# Editing a minibinder against a phosphotyrosine phosphatase domain

The target is a phosphotyrosine protein phosphatase I domain-containing protein from an Acidobacteriota bacterium.

Target sequence: MKPLKVLFVCFANTCRSPMAESILRSLGGPSVDVVSAGLHPTGRVAELSLETLAAHGYEVAGLSSKGLEAIDLESIDIVISLMGEPGLAALPCRLTAEKVAWSIRDPYGEDEDAYTTTVKTLERKIHALCEEHHLSLSASSR

Starting binder: QSIKEKEEEFYDILFKLNKRIFEIYKIMYENGISEEDQDKYNSLKQEMNKIQSEFQEFFKEKREAQ

Here is the predicted structure of the unmutated complex.
């Protein structure tokens, strides 16, 4: 069975969407092909995003802050806006993937507890997504 | 001012601009597009693009000087 191709989108691709990419990639393994992008990327993944993911056992290699132009949009099966419905409305028309909206609070500028809360919220949402799509998950994160 | 400190300064500016741009976008999404909000949105996007270009130019020059 081919891997499910998932795109996470937030505004800057700095905190929320790189974290979601890392979590789903780590949990889904070969069942998923995960990427992330921003509507207006800053060009950098925040250090607290990387540190918090690593502290929870998630791989951080290869995470980057980039725009939608870096993504092969026609190949995407599911796009998930981490900014709710306004984020979906901003996506290009040529993106025909299944569209899902999550409203995830942006932790930028806040402390480690805010980033940990974001990880825990994303874990819960991602587990539900994987159950809905019948994905085999790897061992839970540490 | 160190290179690391300069980098953090630029990213902090970019992150703050991103938040402002998205807040205006949400207002237009929820309340409809006004010319005033659209002009502000476009102005902030241009400011962000300019700062990103200056930042990339600055660090390109530093990397090439190494």
């Amino acid at each position: 069975m081919k891997p499910l191709k998932v795109l996470f989108v937030c505004f800057a691709n700095t905190c929320r969407s790189p974290m979601a990419e890392s979590i789903l990639r780590s949990l889904g393994g070969p069942s998923v092909d995960v990427v992330s992008a921003g509507l207006h990327p800053t060009g950098r993944v925040a250090e607290l995003s990387l540190e918090t993911l690593a502290a929870h056992g998630y791989e951080v290699a290869g995470l980057s802050s980039k725009g939608l132009e870096a993504i092969d949009l026609e190949s995407i099966d599911i796009v998930i806006s981490l900014m709710g419905e306004p984020g979906l409305a901003a996506l290009p028309c040529r993106l025909t993937a299944e569209k899902v909206a999550w409203s995830i609070r942006d932790p930028y500028g806040e402390d480690e507890d805010a980033y940990t809360t974001t990880v825990k919220t994303l874990e819960r949402k991602i587990h539900a997504l994987c159950e809905e799509h019948h994905l085999s998950l790897s061992a839970s994160s540490r | 001012q160190s290179i690391k400190e300069k980098e953090e300064e630029f990213y902090d500016i970019l992150f703050k601009l991103n938040k402002r741009i998205f807040e205006i976008y949400k207002i237009m999404y929820e309340n409809g597009i006004s010319e005033e909000d659209q002009d502000k949105y476009n102005s902030l996007k241009q400011e962000m693009n300019k700062i990103q270009s200056e930042f990339q130019e600055f660090f390109k020059e530093k990397r090439e000087a190494q």

Every structure and effect on binding here is a computed prediction, not a measurement.

## Mutant 1

Problem: What follows from changing the binder's tyrosine 25 to asparagine?

Solution: Computed binding goes down. In the starting design, Tyr25 on helix 1 rests against target Pro86 and Ala90 and hydrogen-bonds to their backbone. The mutant has no reliable pose, but asparagine may be too short to reach them.

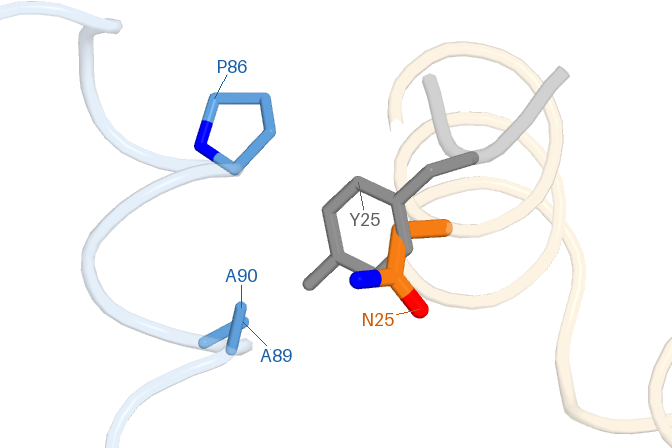
Tyrosine 25 to asparagine, with the old side chain gray, the new one orange, and target Pro86, Ala89 and Ala90 blue. The close-ups each come from a single predicted structure, whose polar contacts are dashed; only those that persist from model to model count as bonds in the text.

## Mutant 2

Problem: How does the binder fare with tyrosine 11 to proline, isoleucine 21 to valine, phenylalanine 22 to leucine and lysine 26 to isoleucine?

Solution: Computed binding falls. The original residues cover target Thr42, Arg44, Phe11, Met83 and Pro86, and the mutant cannot be placed with confidence. Proline may disrupt helix 1, though no edit is tested separately.

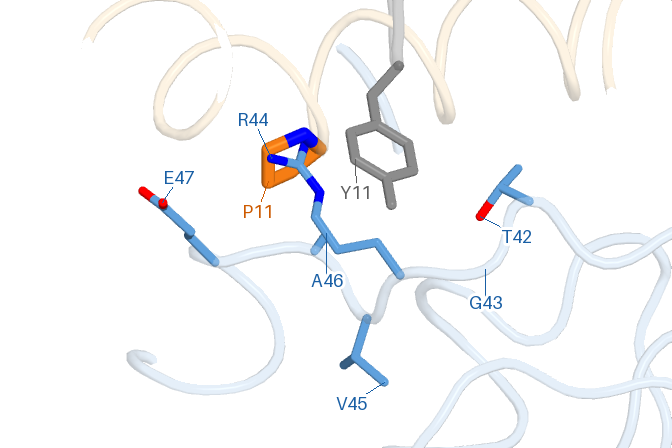
Tyrosine 11 to proline, overlaid on the earlier pose near target Thr42 and Arg44.

## Mutant 3

Problem: Does aspartate 12 to valine make a difference?

Solution: Computed binding holds steady, so the starting design remains the running best. Asp12 hydrogen-bonds to target Tyr108, which valine only grazes. That bond appears dispensable.

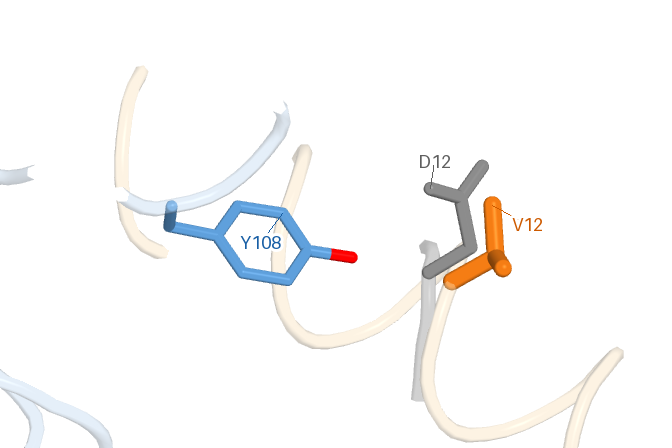
Aspartate 12 to valine beside target Tyr108.

## Mutant 4

Problem: What happens with glutamate 8 to aspartate and isoleucine 51 to threonine?

Solution: Computed binding goes up, and this mutant becomes the running best. Like glutamate, Asp8 forms a salt bridge with target Arg44 while lying near the like-charged Glu47. Position 51, on helix 2, has no lasting target contact either way. Binder Phe15 and Asn18 gain packing and Lys26 loses some, but the contacts do not single out either edit.

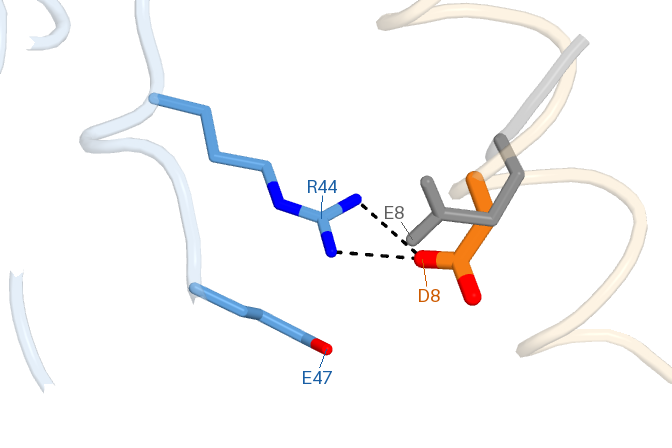
Glutamate 8 to aspartate beside target Arg44 and Glu47.

## Mutant 5

Problem: What is the effect of asparagine 18 to leucine with tyrosine 29 to alanine?

Solution: Computed binding drops sharply, and the pose becomes uncertain. Leucine cannot make Asn18's hydrogen bond to the backbone of target His40, and alanine lacks the ring that Tyr29 lays on target Glu85, Pro86 and Ala89. Either loss could matter.

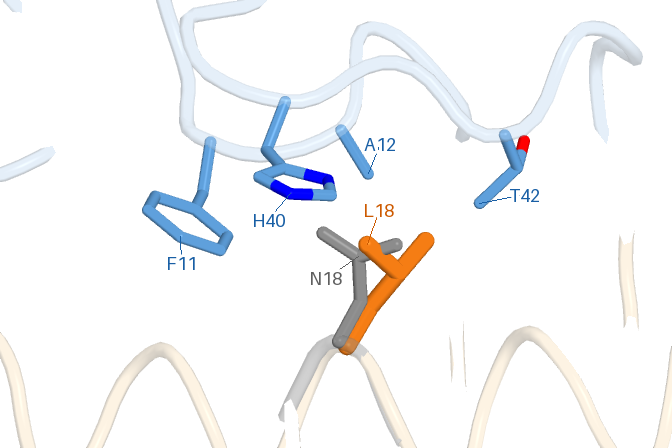
Asparagine 18 to leucine, overlaid on the earlier pose near target Phe11, Ala12, His40 and Thr42.

## Mutant 6

Problem: How does tyrosine 25 to phenylalanine compare with the running best?

Solution: Computed binding is lower, with no dependable pose. The edit removes only the hydroxyl, through which Tyr25 bonds to the backbone of target Pro86. A ring alone seems insufficient here.

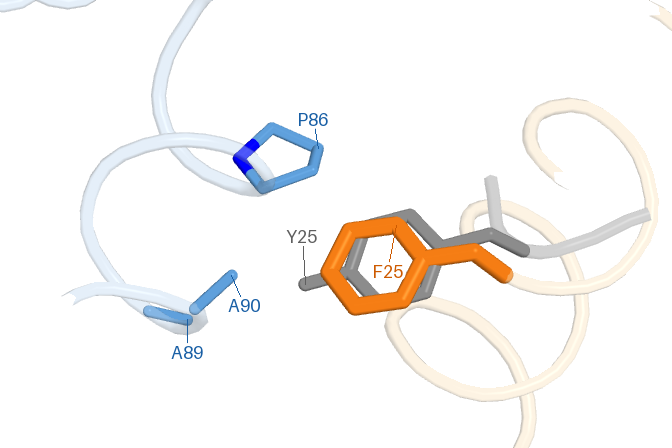
Tyrosine 25 to phenylalanine beside target Pro86, Ala89 and Ala90.

## Mutant 7

Problem: What comes of glutamate 7 to leucine, phenylalanine 15 to tyrosine, tyrosine 29 to phenylalanine and lysine 45 to alanine?

Solution: Computed binding goes far down, and the mutant's placement is unclear. Phe15 is enclosed by target residues including Thr14, Thr42 and Tyr108, so an added hydroxyl might crowd the site. The edits also alter side chains resting on target Pro86 and His40, leaving the cause open.

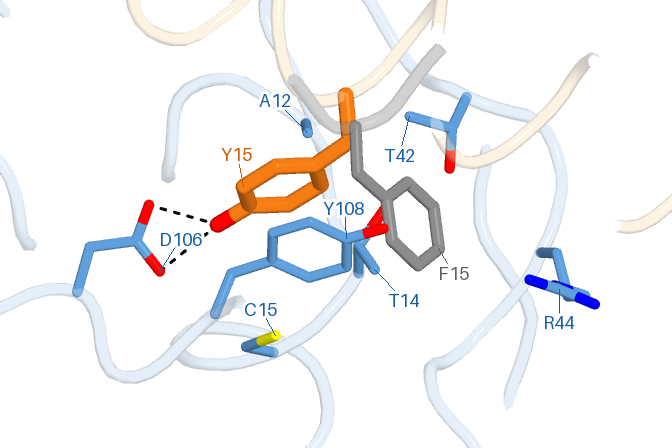
Phenylalanine 15 to tyrosine among target Thr14, Thr42, Asp106 and Tyr108.

## Mutant 8

Problem: What does phenylalanine 15 to leucine do?

Solution: It lowers computed binding. Leucine still meets target Thr14, Thr42 and Tyr108 but misses Arg44 and Ala46, and binder Asn18 loses packing too. A flat ring may fit this site better than a branched chain.

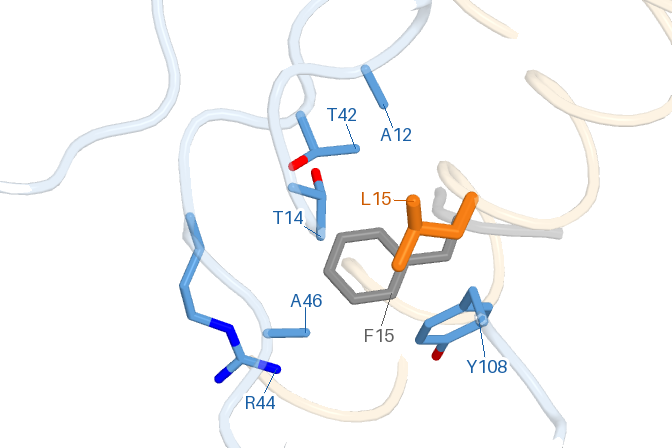
Phenylalanine 15 to leucine among target Thr14, Thr42, Arg44, Ala46 and Tyr108.

## Mutant 9

Problem: How does the binder respond to asparagine 18 to serine?

Solution: Computed binding rises sharply, making this the running best. Serine keeps the hydrogen bond to the backbone of target His40 and adds one to that of Phe11. Binder Phe15 now reaches target Phe11 and Ala12, although some other contacts disappear. The smaller polar side chain probably lets helix 1 settle more snugly against these loops.

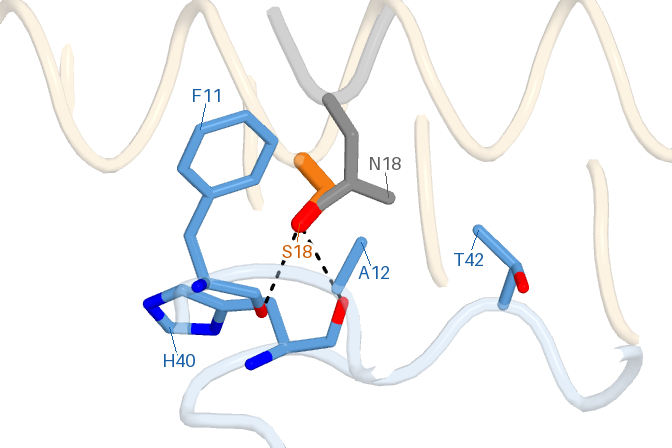
Asparagine 18 to serine among target Phe11, Ala12, His40 and Thr42.

## Mutant 10

Problem: What results from tyrosine 29 to asparagine?

Solution: Computed binding declines. Tyr29 lies against target Pro86 and Ala89, whereas asparagine just brushes Ala89. Binder Tyr25 also loses its packing on Pro86. This helical patch of the target seems to need a broad side chain covering it.

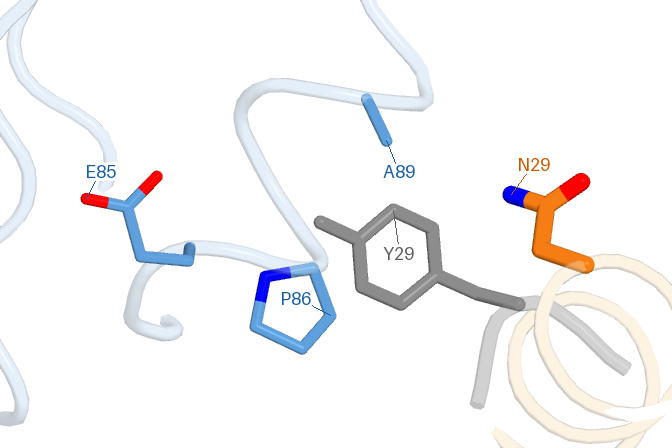
Tyrosine 29 to asparagine beside target Glu85, Pro86 and Ala89.

## Mutant 11

Problem: Does phenylalanine 15 to histidine change anything?

Solution: Computed binding is about the same, and the edit is set aside. Histidine keeps the packing on target Phe11 and Tyr108, gives up Ala12 and Thr42, and now hydrogen-bonds to Thr14 and Asp106. The polar gains may offset the lost packing.

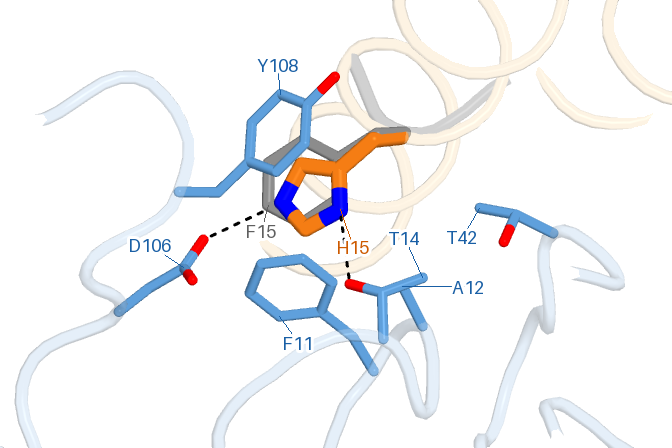
Phenylalanine 15 to histidine among target Phe11, Thr14, Asp106 and Tyr108.

## Mutant 12

Problem: What if phenylalanine 15 to histidine comes with lysine 26 to glutamate, methionine 48 to phenylalanine and phenylalanine 59 to lysine?

Solution: Computed binding goes up, and all four edits join the running best. His15 again bonds to target Thr14 and Asp106. Glu26 and Phe48 keep their predecessors' contacts with target Pro86 and His40, respectively, while position 59 stays off the interface. Since His15 alone is neutral, the gain probably involves the other edits, but the contacts do not show which.

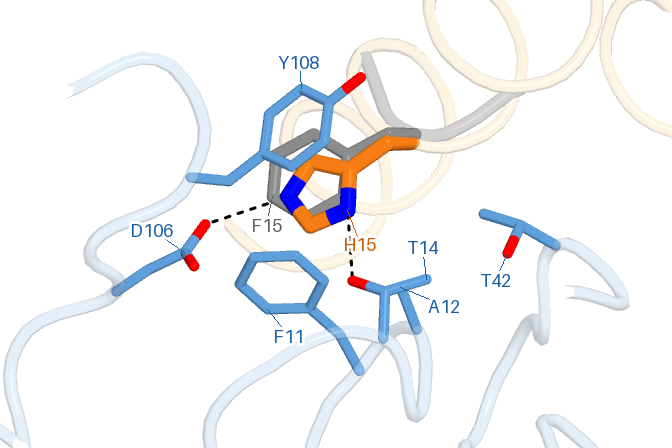
Phenylalanine 15 to histidine among target Phe11, Ala12, Thr14, Asp106 and Tyr108.

## Mutant 13

Problem: What follows from leucine 14 to histidine, serine 18 to isoleucine, glutamate 26 to isoleucine and tyrosine 29 to isoleucine?

Solution: Computed binding falls steeply, leaving no trustworthy pose. Isoleucine cannot supply Ser18's hydrogen bonds to the backbone of target Phe11 and His40. That is a plausible cause, but the other edits change residues lying on target Thr42 and Pro86.

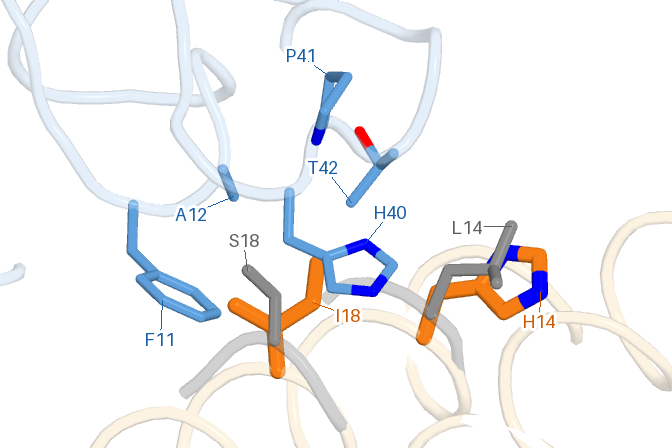
Serine 18 to isoleucine and leucine 14 to histidine near target Phe11, His40 and Thr42.

## Mutant 14

Problem: How does tyrosine 11 to aspartate fare?

Solution: Computed binding goes down. Tyr11 spans target Thr42, Gly43 and Arg44, whereas aspartate meets only Arg44, forming a salt bridge. Covering the loop appears to be worth more than this charge pair.

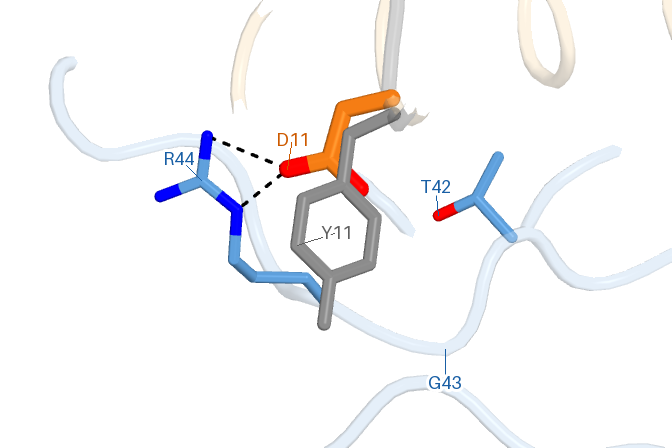
Tyrosine 11 to aspartate beside target Thr42, Gly43 and Arg44.

## Mutant 15

Problem: What is the effect of tyrosine 25 to glutamine?

Solution: Computed binding hardly moves, and the running best keeps tyrosine. Glutamine gives up the contacts with target Pro86, Ala89 and Ala90 but hydrogen-bonds to target His40. Given the asparagine and phenylalanine results, this position may need a polar group with enough reach to find a partner.

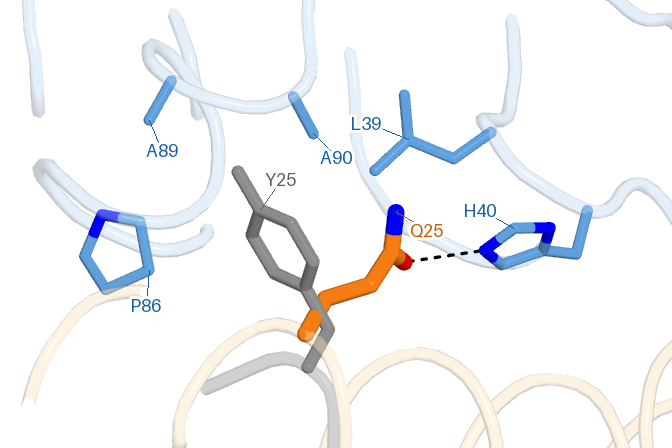
Tyrosine 25 to glutamine near target His40, Pro86, Ala89 and Ala90.

## Mutant 16

Problem: What happens with tyrosine 11 to glutamate, leucine 14 to isoleucine, histidine 15 to leucine and glutamine 52 to aspartate?

Solution: Computed binding goes down heavily, and the pose is unresolved. The edits remove Tyr11's ring, His15's bonds to target Thr14 and Asp106, and the Gln52 amide that bonds to the backbone of target Pro41. Mutants 8 and 14 make positions 15 and 11 likely contributors, without proving it.

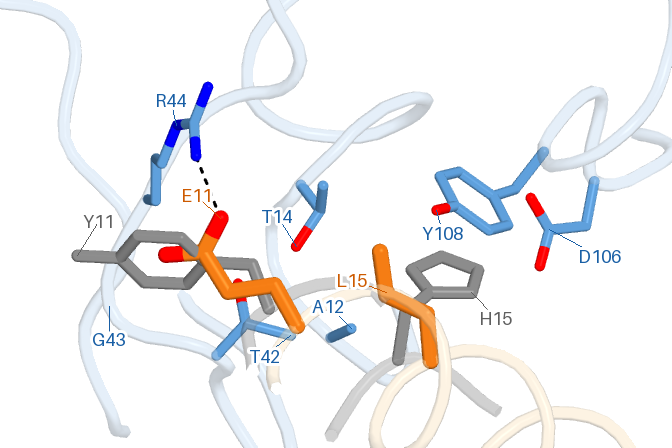
Histidine 15 to leucine and tyrosine 11 to glutamate near target Thr14, Arg44, Asp106 and Tyr108.

## What this target wants

Mutant 12 is the best overall, with a confidently modelled interface and computed binding far above the start. It carries Asp8, His15, Ser18, Glu26, Phe48, Thr51 and Lys59.

Final binder: QSIKEKEDEFYDILHKLSKRIFEIYEIMYENGISEEDQDKYNSLKQEFNKTQSEFQEFKKEKREAQ

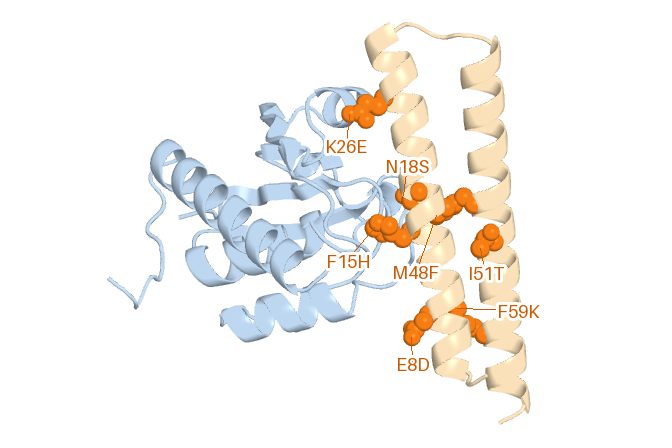
The final complex, with the target pale blue, the binder pale orange and side chains that differ from the start as orange spheres.

Helix 1 carries most of the interface. The predictions most clearly favor a small hydrogen-bonding residue, serine, at binder position 18, against the backbone of target Phe11 and His40. They also favor phenylalanine or histidine at 15, tyrosine at 11 over the target's Thr42 to Arg44 loop, and tyrosine at 29 over target Pro86 and Ala89. Position 25 suits a long side chain with a polar tip, either tyrosine or glutamine.

Binder Asp8 pairs with target Arg44, Phe22 sits on target Phe11 and Met83, and Phe48 on helix 2 covers target His40, but none is tested alone. Position 12 tolerates valine.

The predictions argue against short polar residues at 11, 25 or 29, phenylalanine at 25 and leucine at 15. Bulky nonpolar residues at 18 also look unfavorable, though they appear only alongside other edits.